Designing an antibody Fv against a Shimia abyssi LmrA/YxaF-like C-terminal domain-containing transcriptional regulator

Target (residues unprefixed): MVLDHVDRWFEQNIFAVLEGGNPALAIETMFASVTEYFQSGGRICLVGIFALDATRDHFSDQIAGYFDRWLDSLATCLVCQGFSENCAQIISTQVVAMIQGAIILARATGDAGHFFGAVTQAGKRLCRRSE

Starting Fv (heavy chain H:, light chain L:, each numbered sequentially): VH: QVQLQQSGAELVKPGASVKLSCKASGYDIIDNSIYWVKQRPGQGLEWIGEINPYKDKTNFNEKFKSKATLTVDKSSSTAYMQLSSLTSEDSAVYYCTRGLYFDYWGQGTLVTVSA VL: DIQMTQSPASLSVSVGETVTITCRASENIGYSLAWYQQKQGKSPQLLVYAASKLADGVPSRFSGSGSGTQYSLKINSLQSEDFGSYYCQHYRSRTRTFGGGTKLEIK

Folding the sequences together gives this model.
């Protein structure tokens, strides 16, 4: 069932990493997990599903729940690393949006460079200590 | 140097309202939510609610949703909590604090509701 | 609607002893747990965040542990300034819930 696959992916690659792992390394580990999934031929299909408007209507509450939890858990990790609460929330939105957008660009153009370029730059900025 | 300075003790009558203040210094108040916590004499801590000064949004413990009103004056870096329709159950020390986990606390404001 | 069950409610101990306080969440809160110390007549102060990280200035004799639903605060070689009340608190969701507290008294 598609929803069971999506649920398992989020639990294994996003939530277990951000909520249950070492908070100091959680964000780096999340980027590694998303990159590995992309390289194995996988796609985070939630955005691709949204490109088909009819499918969006059927899953909207569950999809919103996954993204809300992703944003919250990422912001929690950033606050633990020294970001202010407001800054952490803004950065979390930017990071999640960037991952989704990079996958869309890579699929649409056939150029994986869009994904790797975006994720690599985000990782370099976020894996430095907060100033 | 982060400090949360709270207003002084209040002695009020049942049915009245009181407005407590919490002045933030040493950081930009827009950077973190302000949270309010209640502690009755000899008892534990109870979360009342939060105000996010960037989003202008509040979030309450359901128990206090009709009791407390939270506001912020960004120009004076001061958060406020108004407690309405006071009863003896509202007699407590009220703390302001900040952040996702509460890293800095005000000194507390004693509110005594007495006939 | 996450409940925090803290035990014991009170504990009478001597300086130099090792103390463990426990906290149980009604559902998984991961590492989103903090511990606070409140000395008599004072505001609470943050001791531990993210279940196991010590706040700045907290002595190394304090340690936090746990994940999921079970958490502990340990105080090794208890000092006279460590007496007071201790609270756990979750920050997993948009709500915040404190444990009932543990009063640590001199024996």
């Amino acid at each position: 069932m598609v929803l069971d696959h999506v649920d398992r992916w989020f639990e294994q690659n996003i939530f277990a990493v951000l909520e249950g792992g070492n908070p100091a390394l959680a964000i780096e580990t999340m980027f590694a997990s998303v990159t590995e999934y992309f390289q194995s031929g996988g796609r985070i299909c939630l955005v691709g599903i949204f490109a088909l408007d009819a499918t969006r209507d059927h899953f909207s509450d569950q999809i919103a729940g996954y993204f809300d939890r992703w944003l919250d858990s990422l912001a929690t990790c950033l606050v633990c690393q020294g970001f202010s609460e407001n800054c952490a929330q803004i950065i979390s939105t930017q990071v999640v949006a960037m991952i989704q957008g990079a996958i869309i660009l890579a699929r649409a153009t056939g150029d994986a460079g869009h994904f790797f370029g975006a994720v690599t730059q985000a990782g370099k900025r976020l894996c430095r200590r907060s100033e | 140097q982060v400090q949360l300075q709270q207003s002084g003790a209040e002695l009020v009558k049942p049915g009245a309202s009181v407005k407590l203040s919490c002045k933030a210094s040493g950081y930009d108040i827009i950077d973190n939510s302000i949270y309010w916590v209640k502690q009755r004499p000899g008892q534990g801590l109870e979360w009342i609610g939060e105000i996010n000064p960037y989003k202008d949004k509040t979030n309450f413990n359901e128990k206090f949703k009709s009791k407390a009103t939270l506001t912020v004056d960004k120009s004076s870096s001061t958060a406020y909590m108004q407690l309405s329709s006071l009863t003896s159950e509202d007699s407590a020390v009220y703390y302001c604090t900040r952040g996702l986990y509460f890293d800095y606390w005000g000194q507390g404001t004693l509110v005594t509701v007495s006939a | 609607d996450i409940q925090m069950t803290q035990s014991p409610a009170s504990l009478s101990v001597s300086v130099g002893e090792t103390v463990t306080i426990t906290c149980r969440a009604s559902e998984n809160i991961g590492y989103s747990l903090a511990w606070y110390q409140q000395k008599q007549g004072k505001s609470p102060q943050l001791l531990v965040y993210a279940a196991s990280k010590l706040a700045d200035g907290v002595p190394s004799r304090f340690s936090g542990s746990g994940s999921g639903t079970q958490y502990s605060l340990k105080i090794n070689s208890l000092q006279s300034e460590d007496f007071g009340s201790y609270y756990c608190q979750h920050y997993r969701s948009r709500t915040r819930t404190f444990g009932g507290g543990t009063k640590l008294e001199i024996k």

All structures and binding effects described here came from computational prediction, and none from a laboratory measurement.

Trial 1. Once H:L100->F was made, the binder was predicted to grip the target far more loosely than the incumbent, at this point the starting design. The leucine, in CDR-H3, had rested against T76 and V79 on a target helix. The variant could not be placed reliably, so it is only an inference that the larger, rigid ring fitted this surface poorly.

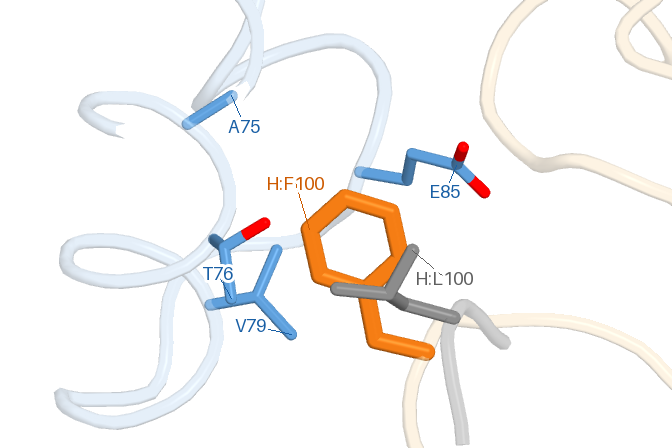
H:L100->F beside target T76, V79 and E85, with the old side chain gray, the new one orange and target residues blue. In every panel, a dashed line is a polar contact in that particular model; the text follows the consensus of the predictions, so the two can differ.

Trial 2. The binder bearing H:Y54->P/H:L100->F was modelled as engaging the target far less tightly than the incumbent. H:Y54, in CDR-H2, had covered N86 and I90, and proline would both remove that ring and constrain the loop. Again no dependable complex emerged. Since the phenylalanine had done similar damage alone, the proline's effect could not be judged.

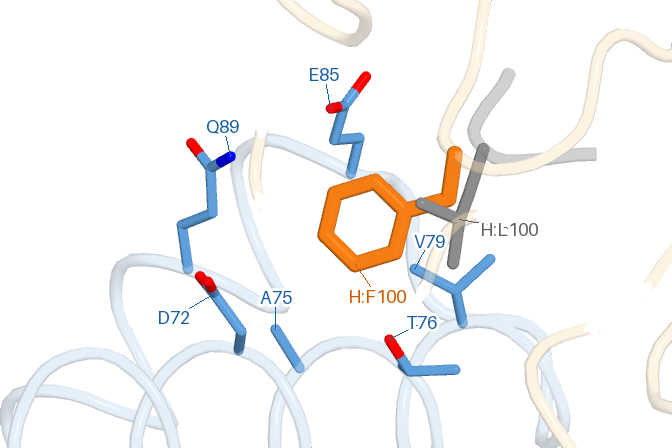
H:L100->F near target T76, V79, E85 and Q89.

Trial 3. Relative to the incumbent, H:Y101->L seemed in the prediction to favor complex formation, and it was carried forward. This CDR-H3 position touched V79 both before and after, while L:Y31 gained a contact with P23. Leucine plausibly matched the nonpolar valine better than a bulky ring with a polar tip.

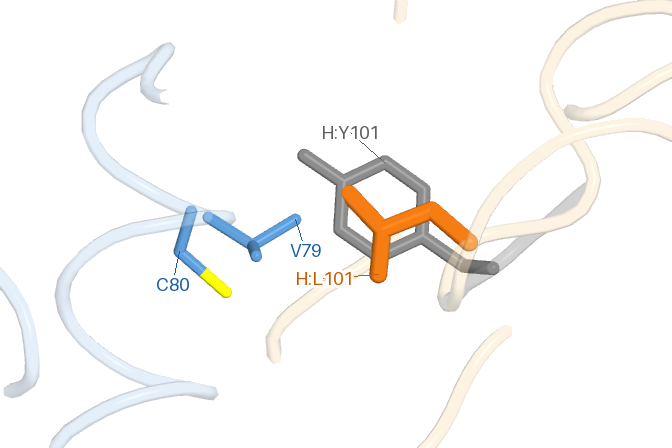
H:Y101->L next to target V79 and C80.

Trial 4. Under L:Y49->I, the computed affinity moved downward. This framework position still lay against C80, and H:L100 and L:S32 even picked up contacts. However, H:D31, H:N32 and H:Y35 of CDR-H1 each lost a hydrogen bond to E85. The shorter, branched side chain may have let the Fv settle differently, at a cost to the other chain.

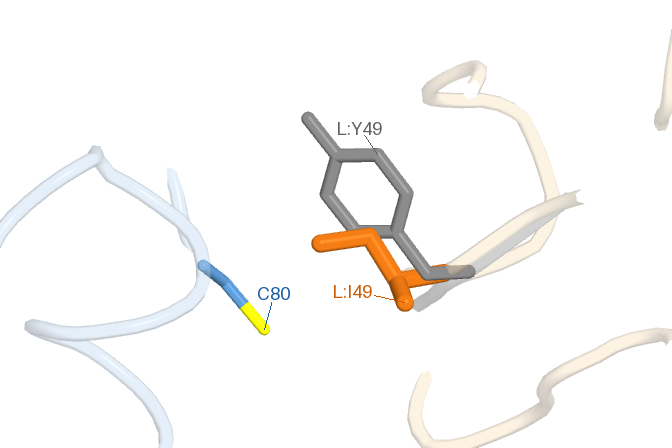
L:Y49->I next to target C80.

Trial 5. With H:L101->V in place, the binder was expected to hold the target much more loosely than the incumbent. The leucine had packed against V79, whereas the valine variant had no trustworthy placement. Valine is also nonpolar, but it is shorter and branches near the backbone. Both leucine and tyrosine extend farther, which suggested that reach mattered here.

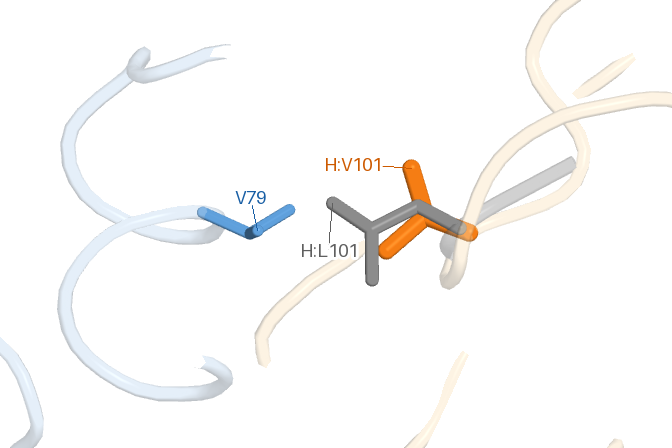
H:L101->V next to target V79.

Trial 6. The binder carrying H:L101->N/L:S32->F engaged the target far less tightly than the incumbent in the model, which found no convincing arrangement for it. Asparagine put a short, polar amide where leucine had met V79. Phenylalanine added bulk at a CDR-L1 position that had made no lasting contact. Either mutation, or both, could have been responsible.

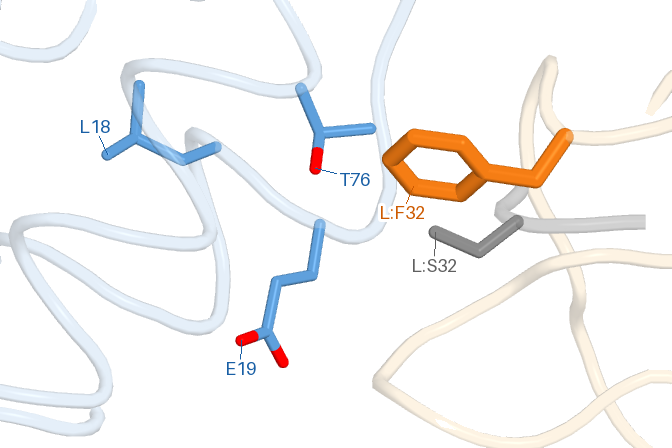
L:S32->F near target L18, E19 and T76.

Trial 7. Compared with the incumbent, L:S32->G appeared to leave predicted complex formation unaffected, and it was not kept. Neither serine nor glycine touched the target consistently, so the hydroxyl probably had little to contribute.

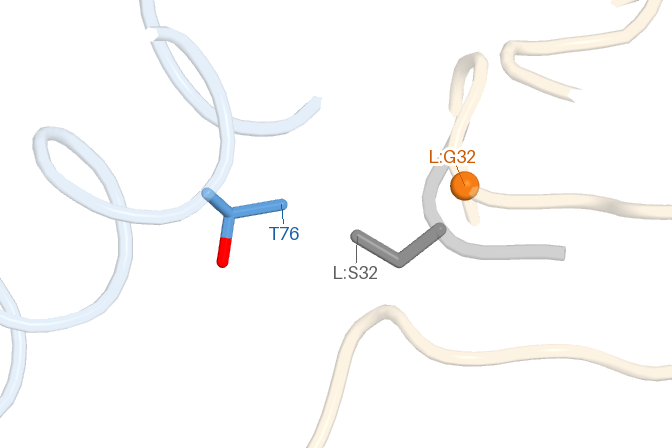
L:S32->G near target T76.

Trial 8. Under H:Y54->F, the predicted affinity barely moved, and the tyrosine stayed. In the incumbent it had lain against N86, while phenylalanine met both N86 and I90. The ring apparently did the work without the hydroxyl, and the added contact brought no clear benefit.

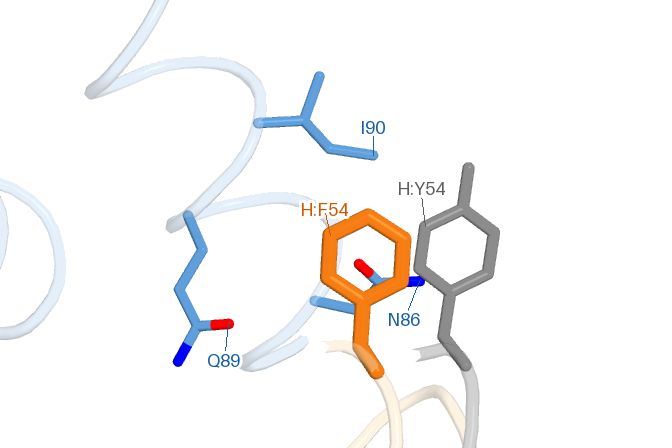
H:Y54->F beside target N86, Q89 and I90.

Trial 9. Once L:Y31->F was made, the binder was predicted to grip the target more tightly, and it became the incumbent. The CDR-L1 tyrosine had lain over G20, G21 and P23. Phenylalanine kept P23, reached E19, T76, C77 and C80, and formed a backbone-to-backbone hydrogen bond with E19. H:Y35 also gained packing against E85. Removing the hydroxyl seemingly let the ring settle between the two target helices.

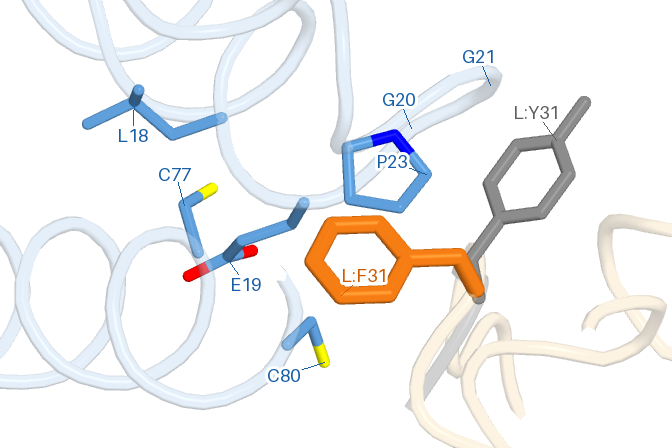
L:Y31->F among target E19, G20, G21, P23, C77 and C80.

Trial 10. The binder bearing H:L100->F, now in this newer background, was computed to engage the target less tightly than the incumbent. Phenylalanine retained the T76 contact and the backbone hydrogen bond to E85, but traded packing on E85 for V79. Meanwhile H:Y35 stopped packing against E85, and L:F31 left C80. The penalty was milder than in trial 1, but again suggested that the ring was too bulky.

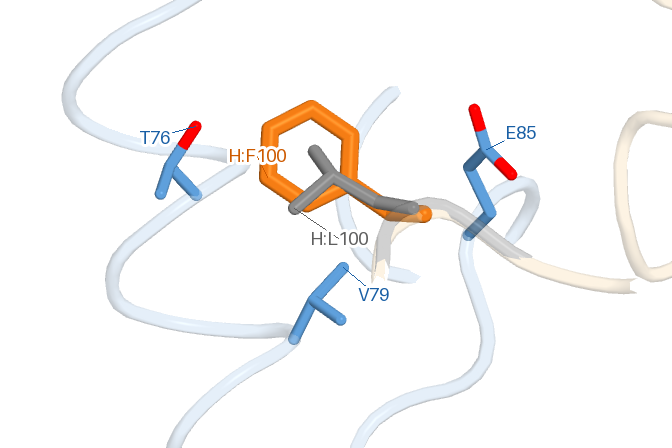
H:L100->F beside target T76, V79 and E85.

Trial 11. Relative to the incumbent, H:Y35->W seemed to disfavor the modelled complex strongly. The CDR-H1 tyrosine had both hydrogen-bonded to E85 and packed against it, and tryptophan did neither. L:F31 also slipped from E19, T76 and C77. New contacts, from H:S33 to E85 and from L:F31 to G21, did not compensate. A tyrosine hydroxyl is a good donor to a carboxylate, and the larger indole presumably could not reproduce its geometry.

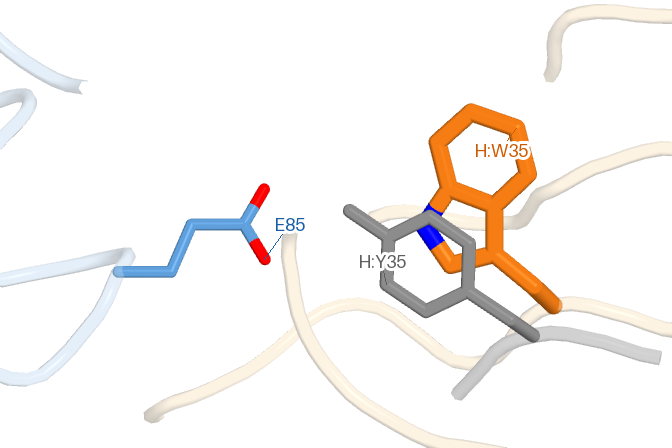
H:Y35->W near target E85.

Trial 12. Under H:Y35->W/H:N52->S, the expected affinity moved downward. Tryptophan again failed to engage E85, and the shorter serine in CDR-H2 lost the asparagine's hydrogen bond to Q89. H:L100 and L:F31 both left T76, although H:S33 bonded to E85 and H:Y54 reached I90. The drop was smaller than with tryptophan alone, which the contacts did not clearly explain.

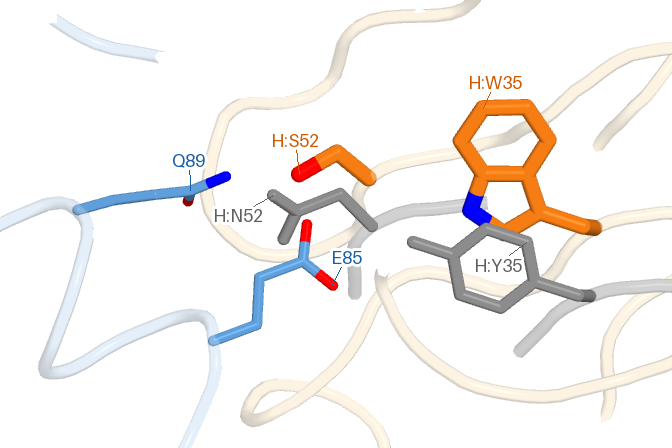
H:Y35->W/H:N52->S near target E85 and Q89.

Trial 13. With L:F31->W in place, the binder was predicted to grip the target about as tightly as the incumbent, which was retained. Tryptophan kept the phenylalanine's packing partners, added G20, and hydrogen-bonded to the backbone of L18 and E19. H:Y35, however, lost its packing against E85. The site seemed to have room for a larger ring without rewarding it.

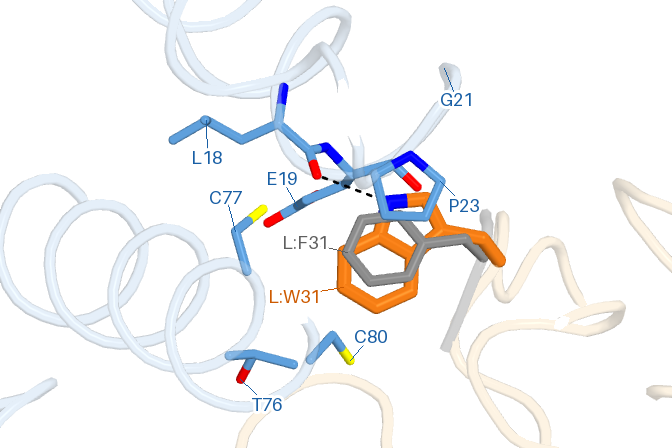
L:F31->W among target L18, E19, P23, T76, C77 and C80.

Trial 14. The binder bearing L:G30->H/L:R92->Y engaged the target about as tightly as the incumbent in the prediction, and was not adopted. The CDR-L1 glycine had only grazed E19 and G20. The CDR-L3 arginine had formed a salt bridge with E19 while sitting near the like-charged R69. Both new residues hydrogen-bonded to E19 and packed against it, but L:F31 shifted from E19 and P23 toward G20 and G21. Gains and losses may have cancelled.

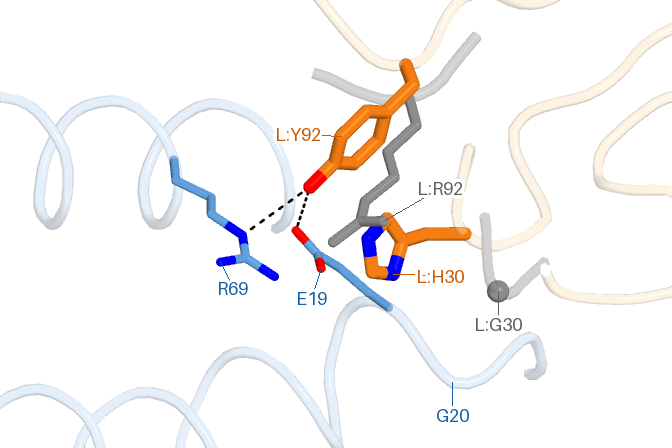
L:G30->H/L:R92->Y beside target E19, G20 and R69.

Trial 15. Against the incumbent, H:G99->P seemed to disfavor predicted complex formation sharply, and no reliable binding mode was found. The CDR-H3 glycine had only brushed E85, so a lost contact hardly explained this. Proline restricts the backbone and lacks an amide hydrogen, and it may have distorted the loop that presents H:L100 and H:L101.

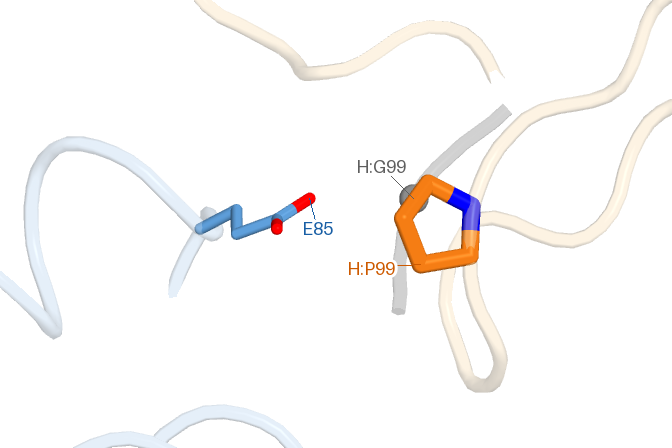
H:G99->P near target E85, with the variant laid onto the earlier design's pose.

Trial 16. Under L:F31->H/L:R92->K, the computed affinity moved upward, and both mutations were kept. Histidine preserved the backbone bond with E19 and the packing on E19 and P23. It gave up T76, C77 and C80, but gained G21 and a hydrogen bond to the L18 backbone. Lysine lost the salt bridge to E19 and remained near R69. A small polar ring may suit the exposed backbone here, but neither mutation was tried alone, so the gain belonged to the pair.

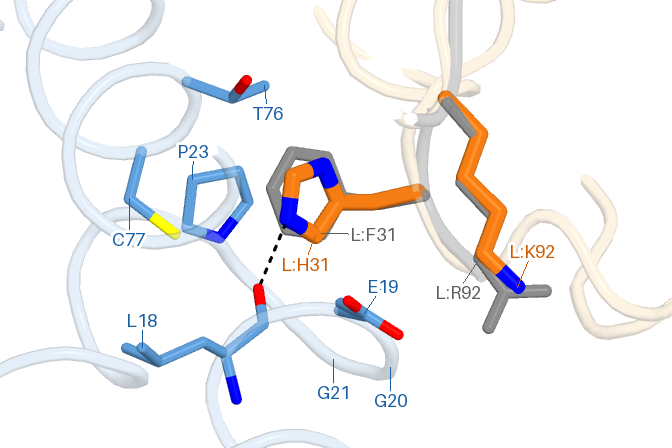
L:F31->H/L:R92->K near target L18, E19, G21 and P23.

This last incumbent was the best design overall. It differed from the start by H:Y101->L/L:Y31->H/L:R92->K and was predicted to bind far better, with a confidently modelled interface.

Final Fv: VH: QVQLQQSGAELVKPGASVKLSCKASGYDIIDNSIYWVKQRPGQGLEWIGEINPYKDKTNFNEKFKSKATLTVDKSSSTAYMQLSSLTSEDSAVYYCTRGLLFDYWGQGTLVTVSA VL: DIQMTQSPASLSVSVGETVTITCRASENIGHSLAWYQQKQGKSPQLLVYAASKLADGVPSRFSGSGSGTQYSLKINSLQSEDFGSYYCQHYKSRTRTFGGGTKLEIK

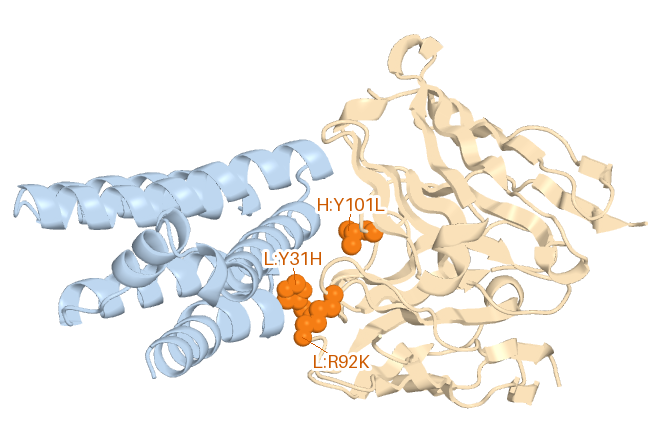
The whole final complex, with the target pale blue, the binder pale orange and the side chains that differ from the start as orange spheres.

The predictions favored a binder that served three patches of this target. Around E85, they favored hydrogen bonds from H:D31, H:N32, H:S33 and the H:L100 backbone, together with tyrosine at H:35. Beside these, H:N52 bonded to Q89, and either tyrosine or phenylalanine at H:54 covered N86 and I90.

On the T76, V79 and C80 surface, they favored leucine at both H:100 and H:101, tyrosine at L:49 and the retained glycine at H:99. From L18 to P23, they favored a ring at L:31 with hydrogen bonds to the target backbone, best of all histidine paired with lysine at L:92. The salt bridge to E19 appeared dispensable.

The substitutions to avoid, by these predictions, were phenylalanine at H:100, valine at H:101, tryptophan at H:35, proline at H:99 and isoleucine at L:49. Added contacts offered no assurance of tighter predicted binding, particularly when those around E85 were lost in exchange.